The starting design is a 92-residue minibinder that lays a face of beta strands and their connecting loops against a PadR-family transcription regulator from Gemmatimonadota.

Target sequence: MDPHDHLPLAPRDLLILAVLAEGPLHGYGLIKAVEARSQSGVLLDPANLYRVLRRMTGLGWIRAVEGPGDGRRRTYEIAPDGRTVLRAELTRLEHLLEQARPAVAGS

Starting binder sequence: MVTVRLIKSKSENSGILQDNNGRKYSYERHDNILFIYDLDDPTGLPAMTLQLKGKIAEVFDVEKEESYYSEVKASDPEEIAIENLKIFLERQ

This is the structural model for those sequences.
Amino acid sequence: MDPHDHLPLAPRDLLILAVLAEGPLHGYGLIKAVEARSQSGVLLDPANLYRVLRRMTGLGWIRAVEGPGDGRRRTYEIAPDGRTVLRAELTRLEHLLEQARPAVAGS
Amino acid sequence: MVTVRLIKSKSENSGILQDNNGRKYSYERHDNILFIYDLDDPTGLPAMTLQLKGKIAEVFDVEKEESYYSEVKASDPEEIAIENLKIFLERQ
Repeated sequence: MDPHDHLPLAPRDLLILAVLAEGPLHGYGLIKAVEARSQSGVLLDPANLYRVLRRMTGLGWIRAVEGPGDGRRRTYEIAPDGRTVLRAELTRLEHLLEQARPAVAGS
Repeated sequence: MVTVRLIKSKSENSGILQDNNGRKYSYERHDNILFIYDLDDPTGLPAMTLQLKGKIAEVFDVEKEESYYSEVKASDPEEIAIENLKIFLERQ
């Protein structure tokens, strides 16, 4: 899988992958974590969440796993391809920030 | 023609349901969101979600990626789940 075929990521997609790279979460936990990480700049309702999770599962970037507790497959974790795409996007954004920072800092 | 019944209560906000074809579902509520899972679905995605907004709910069909609105007549998560799973299955 060539990660550059999928870049740039929408901010919502970036945050979902970034949160899952820190550990598996269930859907409600994802909603709360994305909202917290973006300081409510990215709001995630169930419809938007599950459209993204369905697409990412189909792309092989994440997978559902059994979480601790009742053994249901309702917890999601990042897969190797998802880590590759996340890393590629973070590298792309880091370069953009380095190119843009002088314009603000030097005013 | 579709019927749904509770077969196990796990908590005030969660339990197991069964339709008249024997298929099992779990429900769980977190704040104003009710999740309903088809226990035979290998993806682990819910079949549907309900976002509770007072006397109405926005229901999302996860597979079809379509929403509709439903009237919320009960306050008990179990009753809300039973009624709305029935409506959902009738719409399939």

The binder's Ile33, Phe35, Pro46, Thr49 and Val62 cover a patch formed by the target's Tyr28, Pro46 and Tyr50. Alongside, binder Phe60 rests on target Ala47 and Arg51, and binder Leu45 reaches from a loop to target Tyr50, Arg54 and Tyr76. Salt bridges join the binder's Lys10, Glu28 and Glu65 to the target's Asp70, Arg74 and Arg54, respectively. This design is the first running best.

Every structure here is computed, and every effect comes from comparing predictions, not from measurement.

## Round 1: Positions 46 and 49

Changing the binder's proline 46 to valine and threonine 49 to valine leaves its predicted hold far looser than that of the running best. Both original residues lie against target Tyr50, and the variant has no reliable placement. Losing the proline's rigidity or the threonine's hydroxyl may be responsible. Neither replacement is kept.

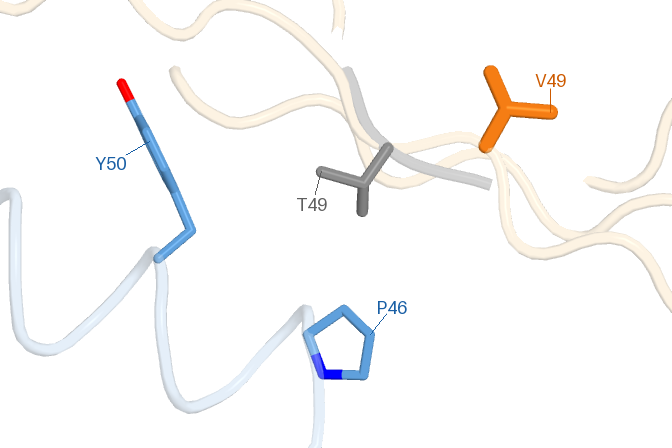
Threonine 49 to valine beside target Pro46 and Tyr50, with the old side chain gray, the new one orange and the target's residues blue. Only one of the repeated predictions is pictured each time, with dashes for its possible hydrogen bonds; the description keeps to bonds found in a majority of the models.

## Round 2: Positions 30, 31, 35 and 60

With histidine 30 to leucine, aspartate 31 to phenylalanine, phenylalanine 35 to valine and phenylalanine 60 to tryptophan, the modelled interface is far worse. The first three originally touch target Tyr28, with Asp31 forming a hydrogen bond, so the set may strip that ring of its partners. No dependable complex emerges, and the running best stands.

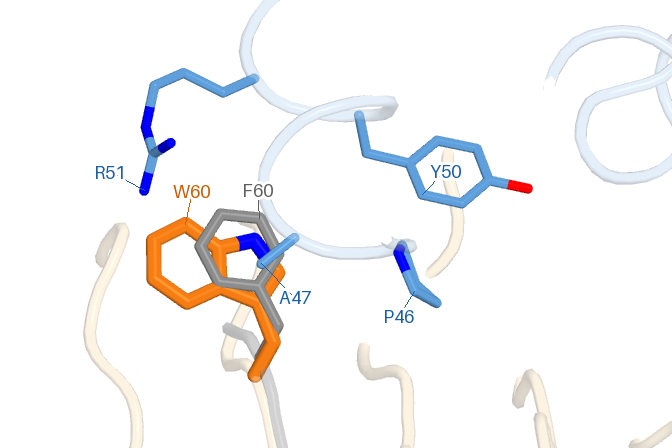
Phenylalanine 60 to tryptophan, with target Pro46, Ala47, Tyr50 and Arg51.

## Round 3: Position 65

After glutamate 65 to arginine, the binder is expected to bind much as before. Glu65 has a salt bridge to target Arg54 and a backbone hydrogen bond to target Arg51. Arg65 has neither and lies against Arg54 despite their like charges, while binder Lys10 also loses its bridge. These polar links seem to contribute little, perhaps because water competes for them. Glu65 stays.

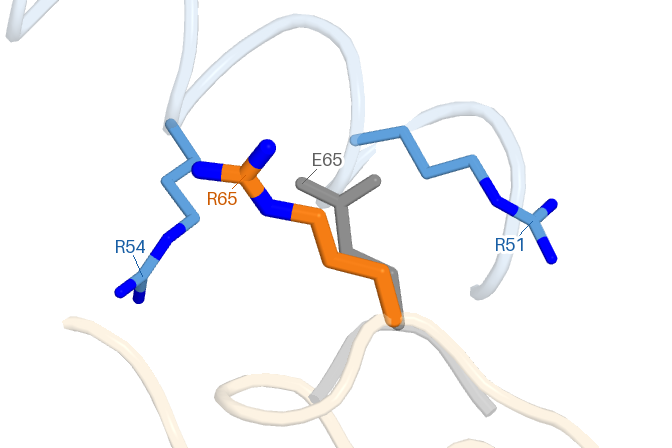
Glutamate 65 to arginine, with target Arg51 and Arg54.

## Round 4: Positions 35 and 60

With phenylalanine 35 to threonine and phenylalanine 60 to methionine, predicted binding suffers. One ring spans target Tyr28 and Tyr50, and the other covers Ala47 and Arg51. The variant's position is uncertain, but smaller or more flexible side chains plausibly cover less of this surface. Both phenylalanines remain.

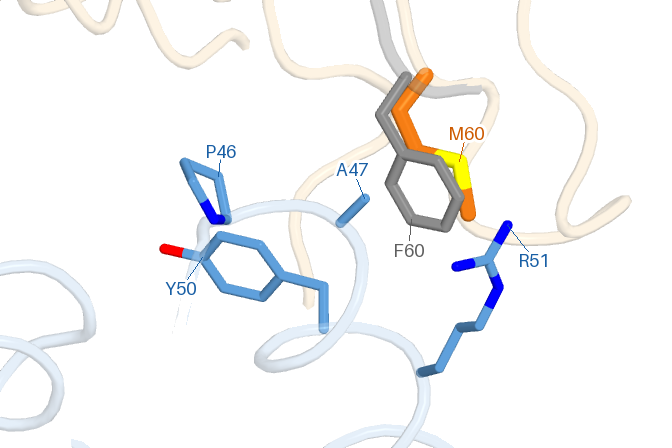
Phenylalanine 60 to methionine, near target Pro46, Ala47, Tyr50 and Arg51.

## Round 5: Position 16

If the binder takes on isoleucine 16 to alanine, its predicted engagement is preserved. Ile16 has no lasting contact with the target here, which may explain the tolerance. Ala16 grazes target Arg72, and binder Glu63 gains a backbone hydrogen bond to target Arg54, without evident benefit. The replacement is not adopted.

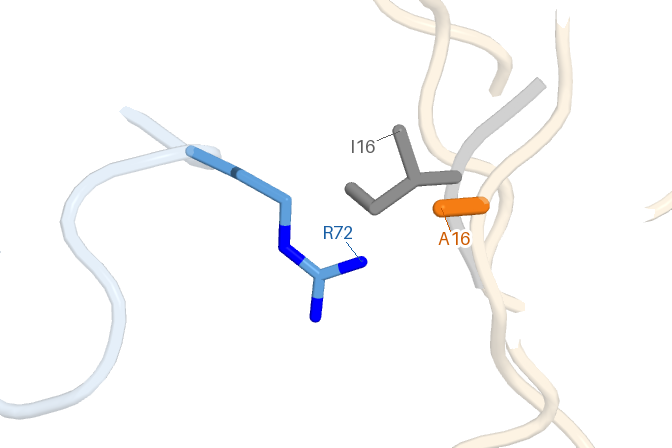
Isoleucine 16 to alanine, with target Arg72.

## Round 6: Positions 10, 28, 33 and 60

Together, lysine 10 to histidine, glutamate 28 to aspartate, isoleucine 33 to asparagine and phenylalanine 60 to aspartate loosen the predicted hold. The set alters two salt-bridging residues and puts polar groups where nonpolar ones meet target Tyr28, Pro46 and Ala47. Burying those groups could be costly, though no trustworthy arrangement is available to show it. All four are discarded.

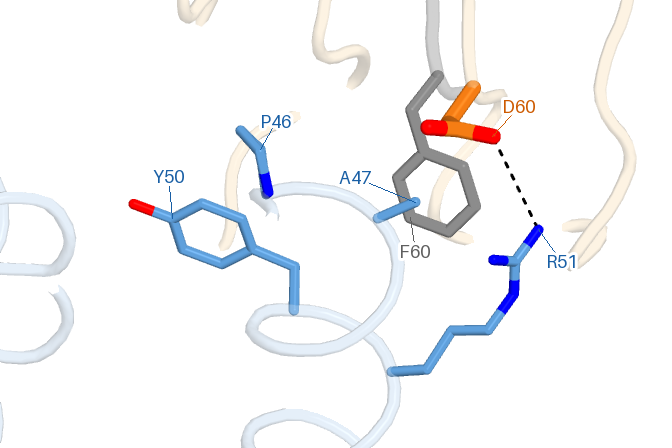
Phenylalanine 60 to aspartate, beside target Pro46, Ala47, Tyr50 and Arg51.

## Round 7: Positions 16 and 37

For isoleucine 16 to aspartate with tyrosine 37 to lysine, the computed interface is worse than that of the running best. Tyr37 leans on target Arg74, and a lysine would bring positive charge toward an arginine-rich stretch. Repulsion is only a possibility, since the variant cannot be placed securely and Asp16 may also matter. The pair is dropped.

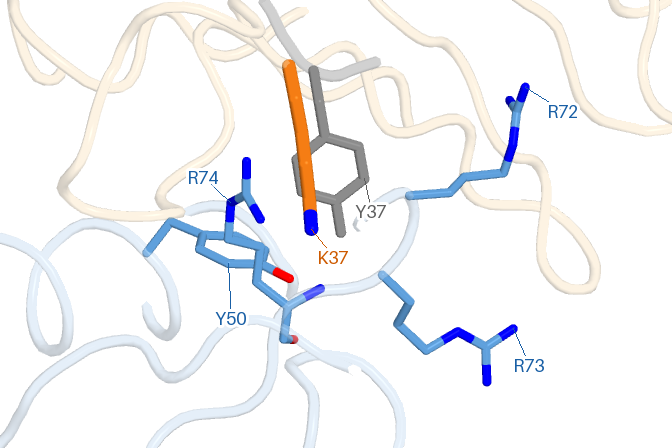
Tyrosine 37 to lysine, with target Tyr50, Arg72, Arg73 and Arg74.

## Round 8: Positions 49 and 63

After threonine 49 to methionine and glutamate 63 to tyrosine, the binder is predicted to bind more loosely. Thr49 fits against target Pro46 and Tyr50, whereas Glu63 only brushes Arg54. A long methionine might crowd the central patch, but the new contacts are unresolved. The running best is unchanged.

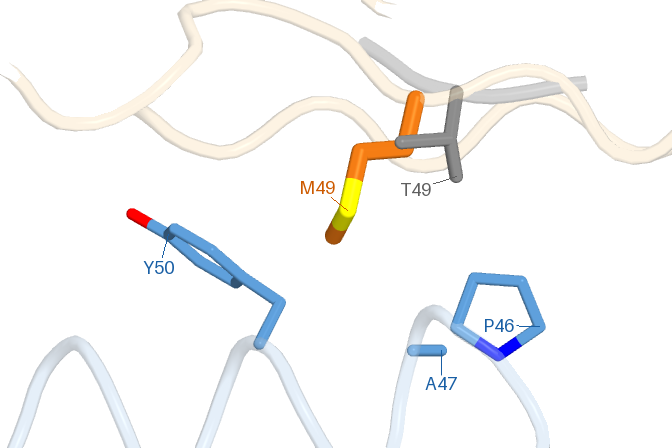
Threonine 49 to methionine, with target Pro46, Ala47 and Tyr50.

## Round 9: Positions 31, 51, 60 and 65

With aspartate 31 to phenylalanine, glutamine 51 to lysine, phenylalanine 60 to methionine and glutamate 65 to glutamine, computed binding suffers badly. The set removes a hydrogen-bonding partner of target Tyr28, the ring over target Ala47 and Arg51, and the charge paired with Arg54. These losses may add up. The variant finds no convincing fit and is set aside.

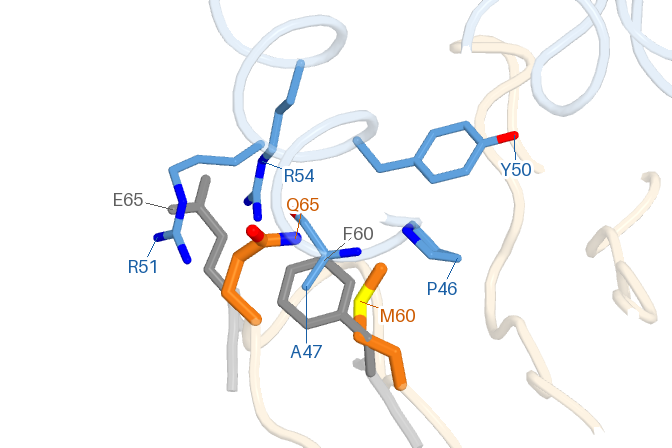
Glutamate 65 to glutamine and phenylalanine 60 to methionine, with target Pro46, Ala47, Tyr50, Arg51 and Arg54.

## Round 10: Position 28

If glutamate 28 changes to isoleucine, engagement is expected to stay about the same. A salt bridge with target Arg74 gives way to a glancing contact with Arg73, suggesting that this bridge, too, is dispensable. Glu28 is retained.

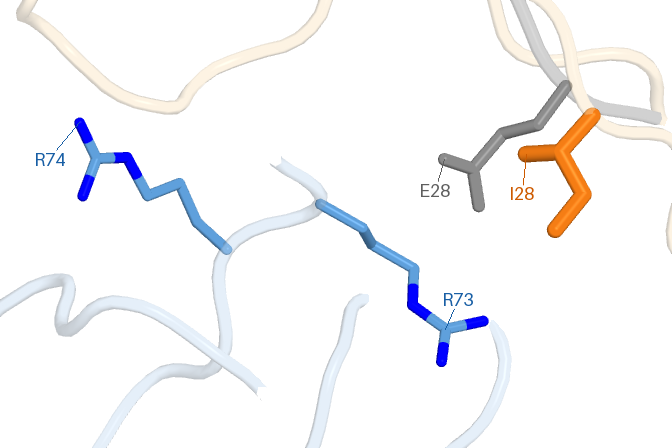
Glutamate 28 to isoleucine, with target Arg73 and Arg74.

## Round 11: Positions 33, 49, 63 and 65

Changing isoleucine 33 to leucine, threonine 49 to aspartate, glutamate 63 to proline and glutamate 65 to glutamine leaves the predicted hold far looser. Aspartate would put a charge where Thr49 meets target Pro46 and Tyr50, and proline could distort the binder's loop. Without a credible bound structure, both ideas remain conjecture. None of the four goes forward.

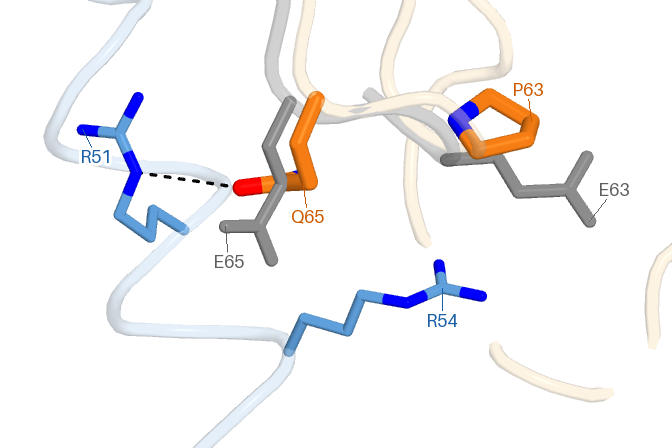
Glutamate 65 to glutamine and glutamate 63 to proline, with target Arg51 and Arg54.

## Round 12: Positions 30 and 37

With histidine 30 to tyrosine and tyrosine 37 to tryptophan, the modelled interface is better. His30 touches only target Tyr28, while Tyr30 reaches His26 as well. At position 37, contact shifts from target Arg74 to Arg73. Larger rings may cover more surface, although this round cannot separate their contributions. Both enter the running best.

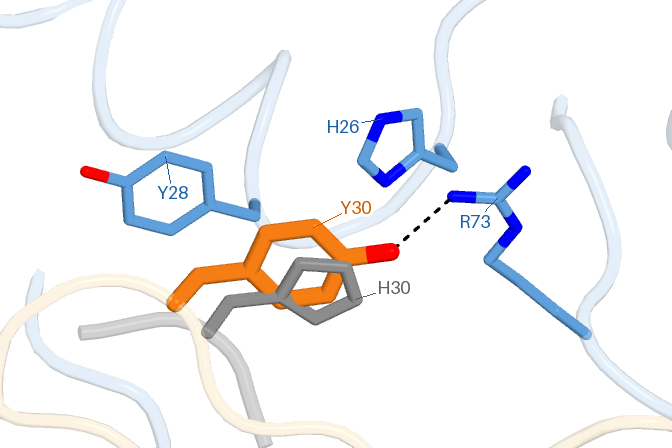
Histidine 30 to tyrosine, with target His26, Tyr28 and Arg73.

## Round 13: Position 35

After phenylalanine 35 to arginine, the binder is predicted to bind far more loosely. Phe35 contacts both target Tyr28 and Tyr50, and this single replacement is enough to leave the complex ill defined. The site appears to need a nonpolar ring, probably because a charged group must shed water to enter it. Phe35 stays.

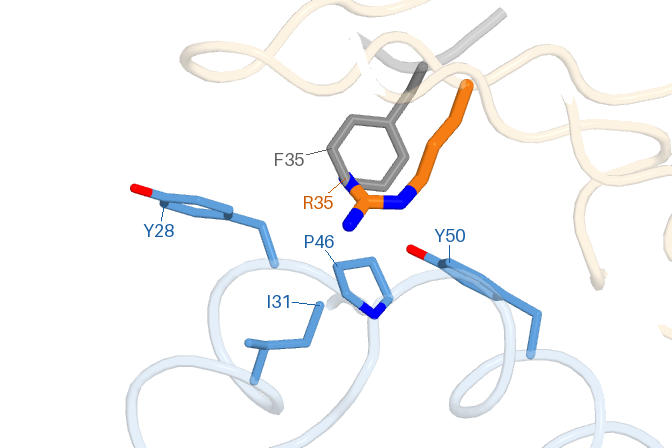
Phenylalanine 35 to arginine, with target Tyr28, Ile31, Pro46 and Tyr50.

## Round 14: Position 45

With leucine 45 to phenylalanine, predicted binding improves greatly. In the running best, Leu45 touches target Tyr50 and Arg54. Phe45 keeps both and adds Leu53, Thr57 and Tyr76. The broad ring seems to fill a space between the target's helix and strand that leucine only partly occupies. It is carried forward.

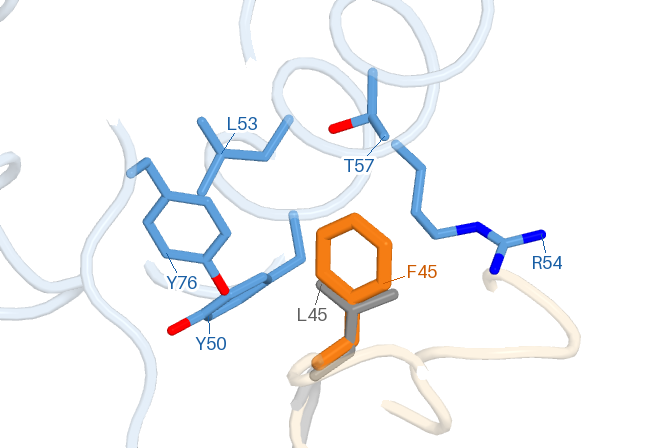
Leucine 45 to phenylalanine, with target Tyr50, Leu53, Arg54, Thr57 and Tyr76.

## Round 15: Positions 10, 34, 37 and 51

If the binder takes on lysine 10 to aspartate, leucine 34 to isoleucine, tryptophan 37 to tyrosine and glutamine 51 to leucine, its predicted engagement is enhanced. Position 10 trades a salt bridge with target Asp70 for one with Arg72. Leu51 rests on target Pro46 as the glutamine does, but is a more nonpolar partner. Position 34 still makes no stable contact, and Tyr37 only skims target Tyr50, Arg72 and Arg73, where tryptophan presses on both arginines. Asp10 and Leu51 are plausible contributors, though neither is tested alone. All four join the running best.

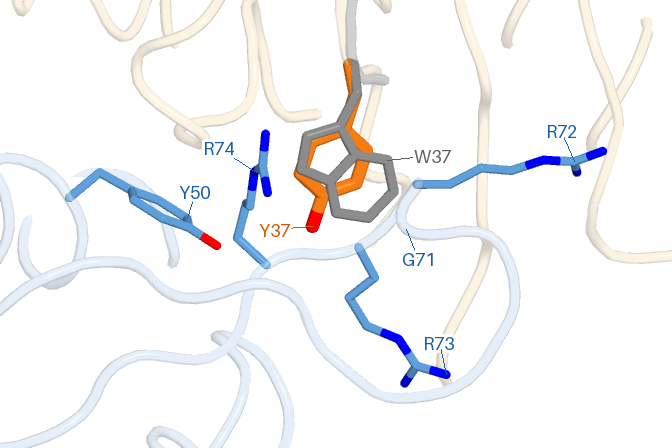
Tryptophan 37 to tyrosine, with target Tyr50, Gly71, Arg72, Arg73 and Arg74.

## Round 16: Positions 8, 31, 51 and 65

Together, lysine 8 to tyrosine, aspartate 31 to glutamate, leucine 51 to phenylalanine and glutamate 65 to lysine leave the expected hold much looser. Removing Lys8 should ease repulsion from target Arg72, but longer or bulkier residues at 31 and 51 may fit poorly against target Tyr28 and Pro46, and Lys65 cannot bridge to Arg54. The variant's placement is too doubtful to assign a cause, and it is rejected.

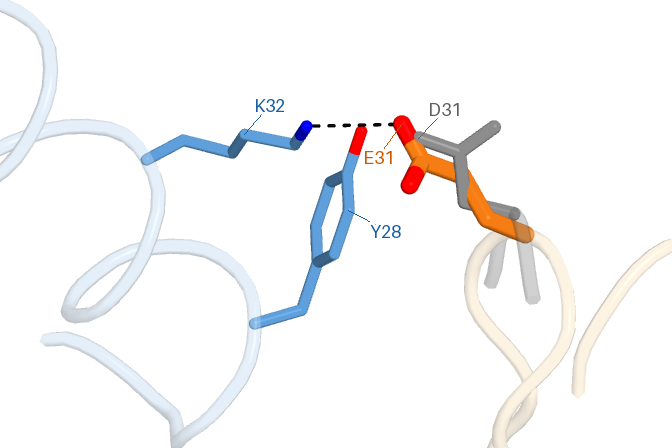
Aspartate 31 to glutamate, with target Tyr28 and Lys32.

## Round 17: Position 37

For tyrosine 37 to tryptophan, the computed interface is on a par with the running best. Tyrosine's light contacts give way to packing against target Arg74, and binder Leu39 meets target Arg72. Either ring seems to serve, which hints that Tyr30 matters more in round 12, although the surrounding sequence differs. Tyr37 remains.

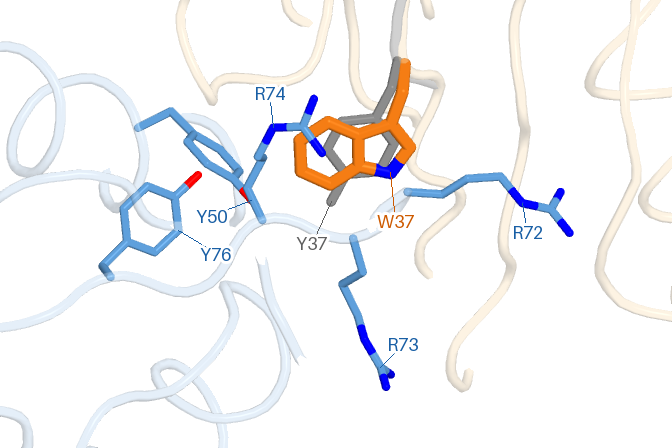
Tyrosine 37 to tryptophan, with target Tyr50, Arg72, Arg73, Arg74 and Tyr76.

## Round 18: Positions 10, 30, 51 and 84

After aspartate 10 to leucine, tyrosine 30 to histidine, leucine 51 to glutamine and asparagine 84 to glutamine, the binder is expected to bind more loosely. Leu10 touches target Asp70 in place of the bridge to Arg72. His30 keeps target Tyr28 but loses His26 and a hydrogen bond to Arg73, and Gln51 scarcely reaches target Asp45 and Pro46. Position 84 stays out of steady contact. The combined losses seem to outweigh new packing of binder Glu28 on target Arg73 and the parting of binder Glu58 from the like-charged target Asp45. The set is not kept.

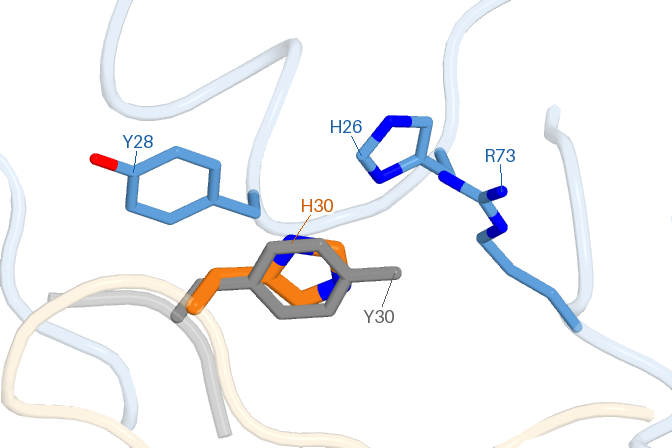
Tyrosine 30 to histidine, with target His26, Tyr28 and Arg73.

## Round 19: Position 26

With serine 26 to tyrosine, predicted binding is essentially unaffected. A faint contact with target Arg72 becomes a fuller one, and binder Glu28 and Tyr37 settle against target Arg73. The contacts do not explain why this brings no gain. Ser26 stays.

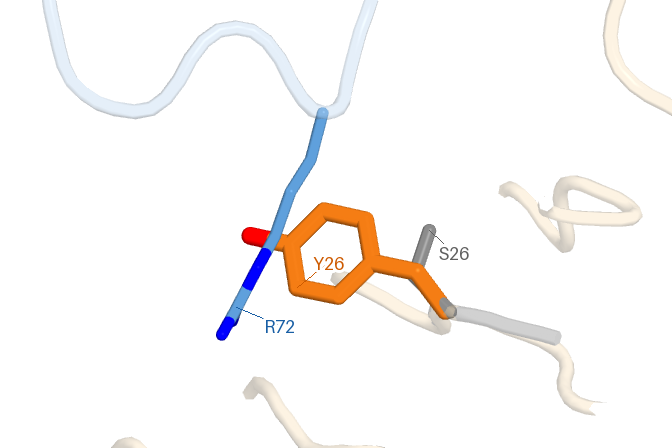
Serine 26 to tyrosine, with target Arg72.

## The final design and what the target favors

The best design overall comes from round 15 and is predicted to bind far better than the start. It carries Asp10, Tyr30, Ile34, Phe45 and Leu51 as its replacements.

Final binder sequence: MVTVRLIKSDSENSGILQDNNGRKYSYERYDNIIFIYDLDDPTGFPAMTLLLKGKIAEVFDVEKEESYYSEVKASDPEEIAIENLKIFLERQ

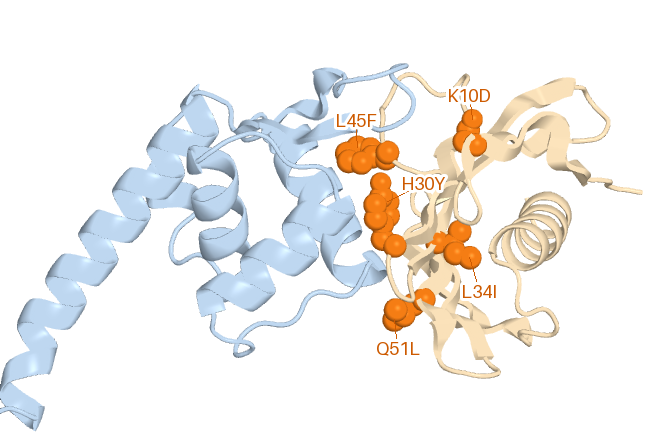
The final complex, with the target pale blue, the binder pale orange and the side chains that differ from the start as orange spheres.

The predictions favor a close, largely nonpolar cover over the target's Tyr28, Pro46 and Tyr50. The clearest evidence is for two binder phenylalanines: Phe35 across the two tyrosines, and Phe45 among target Tyr50, Leu53, Arg54, Thr57 and Tyr76. Grouped replacements lend weaker support to the binder's aromatic Tyr30 and Phe60, aliphatic Ile33 and Leu51, compact Pro46 and Thr49, and Asp31 as a hydrogen-bonding partner for target Tyr28.

The rim appears more forgiving. Binder Asp10 suits target Arg72, and position 37 accepts tyrosine or tryptophan, but the salt bridges of binder Glu28 and Glu65 can each be lost at little predicted cost. Extra packing along target Arg72 to Arg74 brings no clear reward by itself. Above all, the predictions argue against an arginine in place of the central Phe35 and, less certainly, against shrinking the binder's phenylalanines or putting polar and charged groups in place of its nonpolar contacts.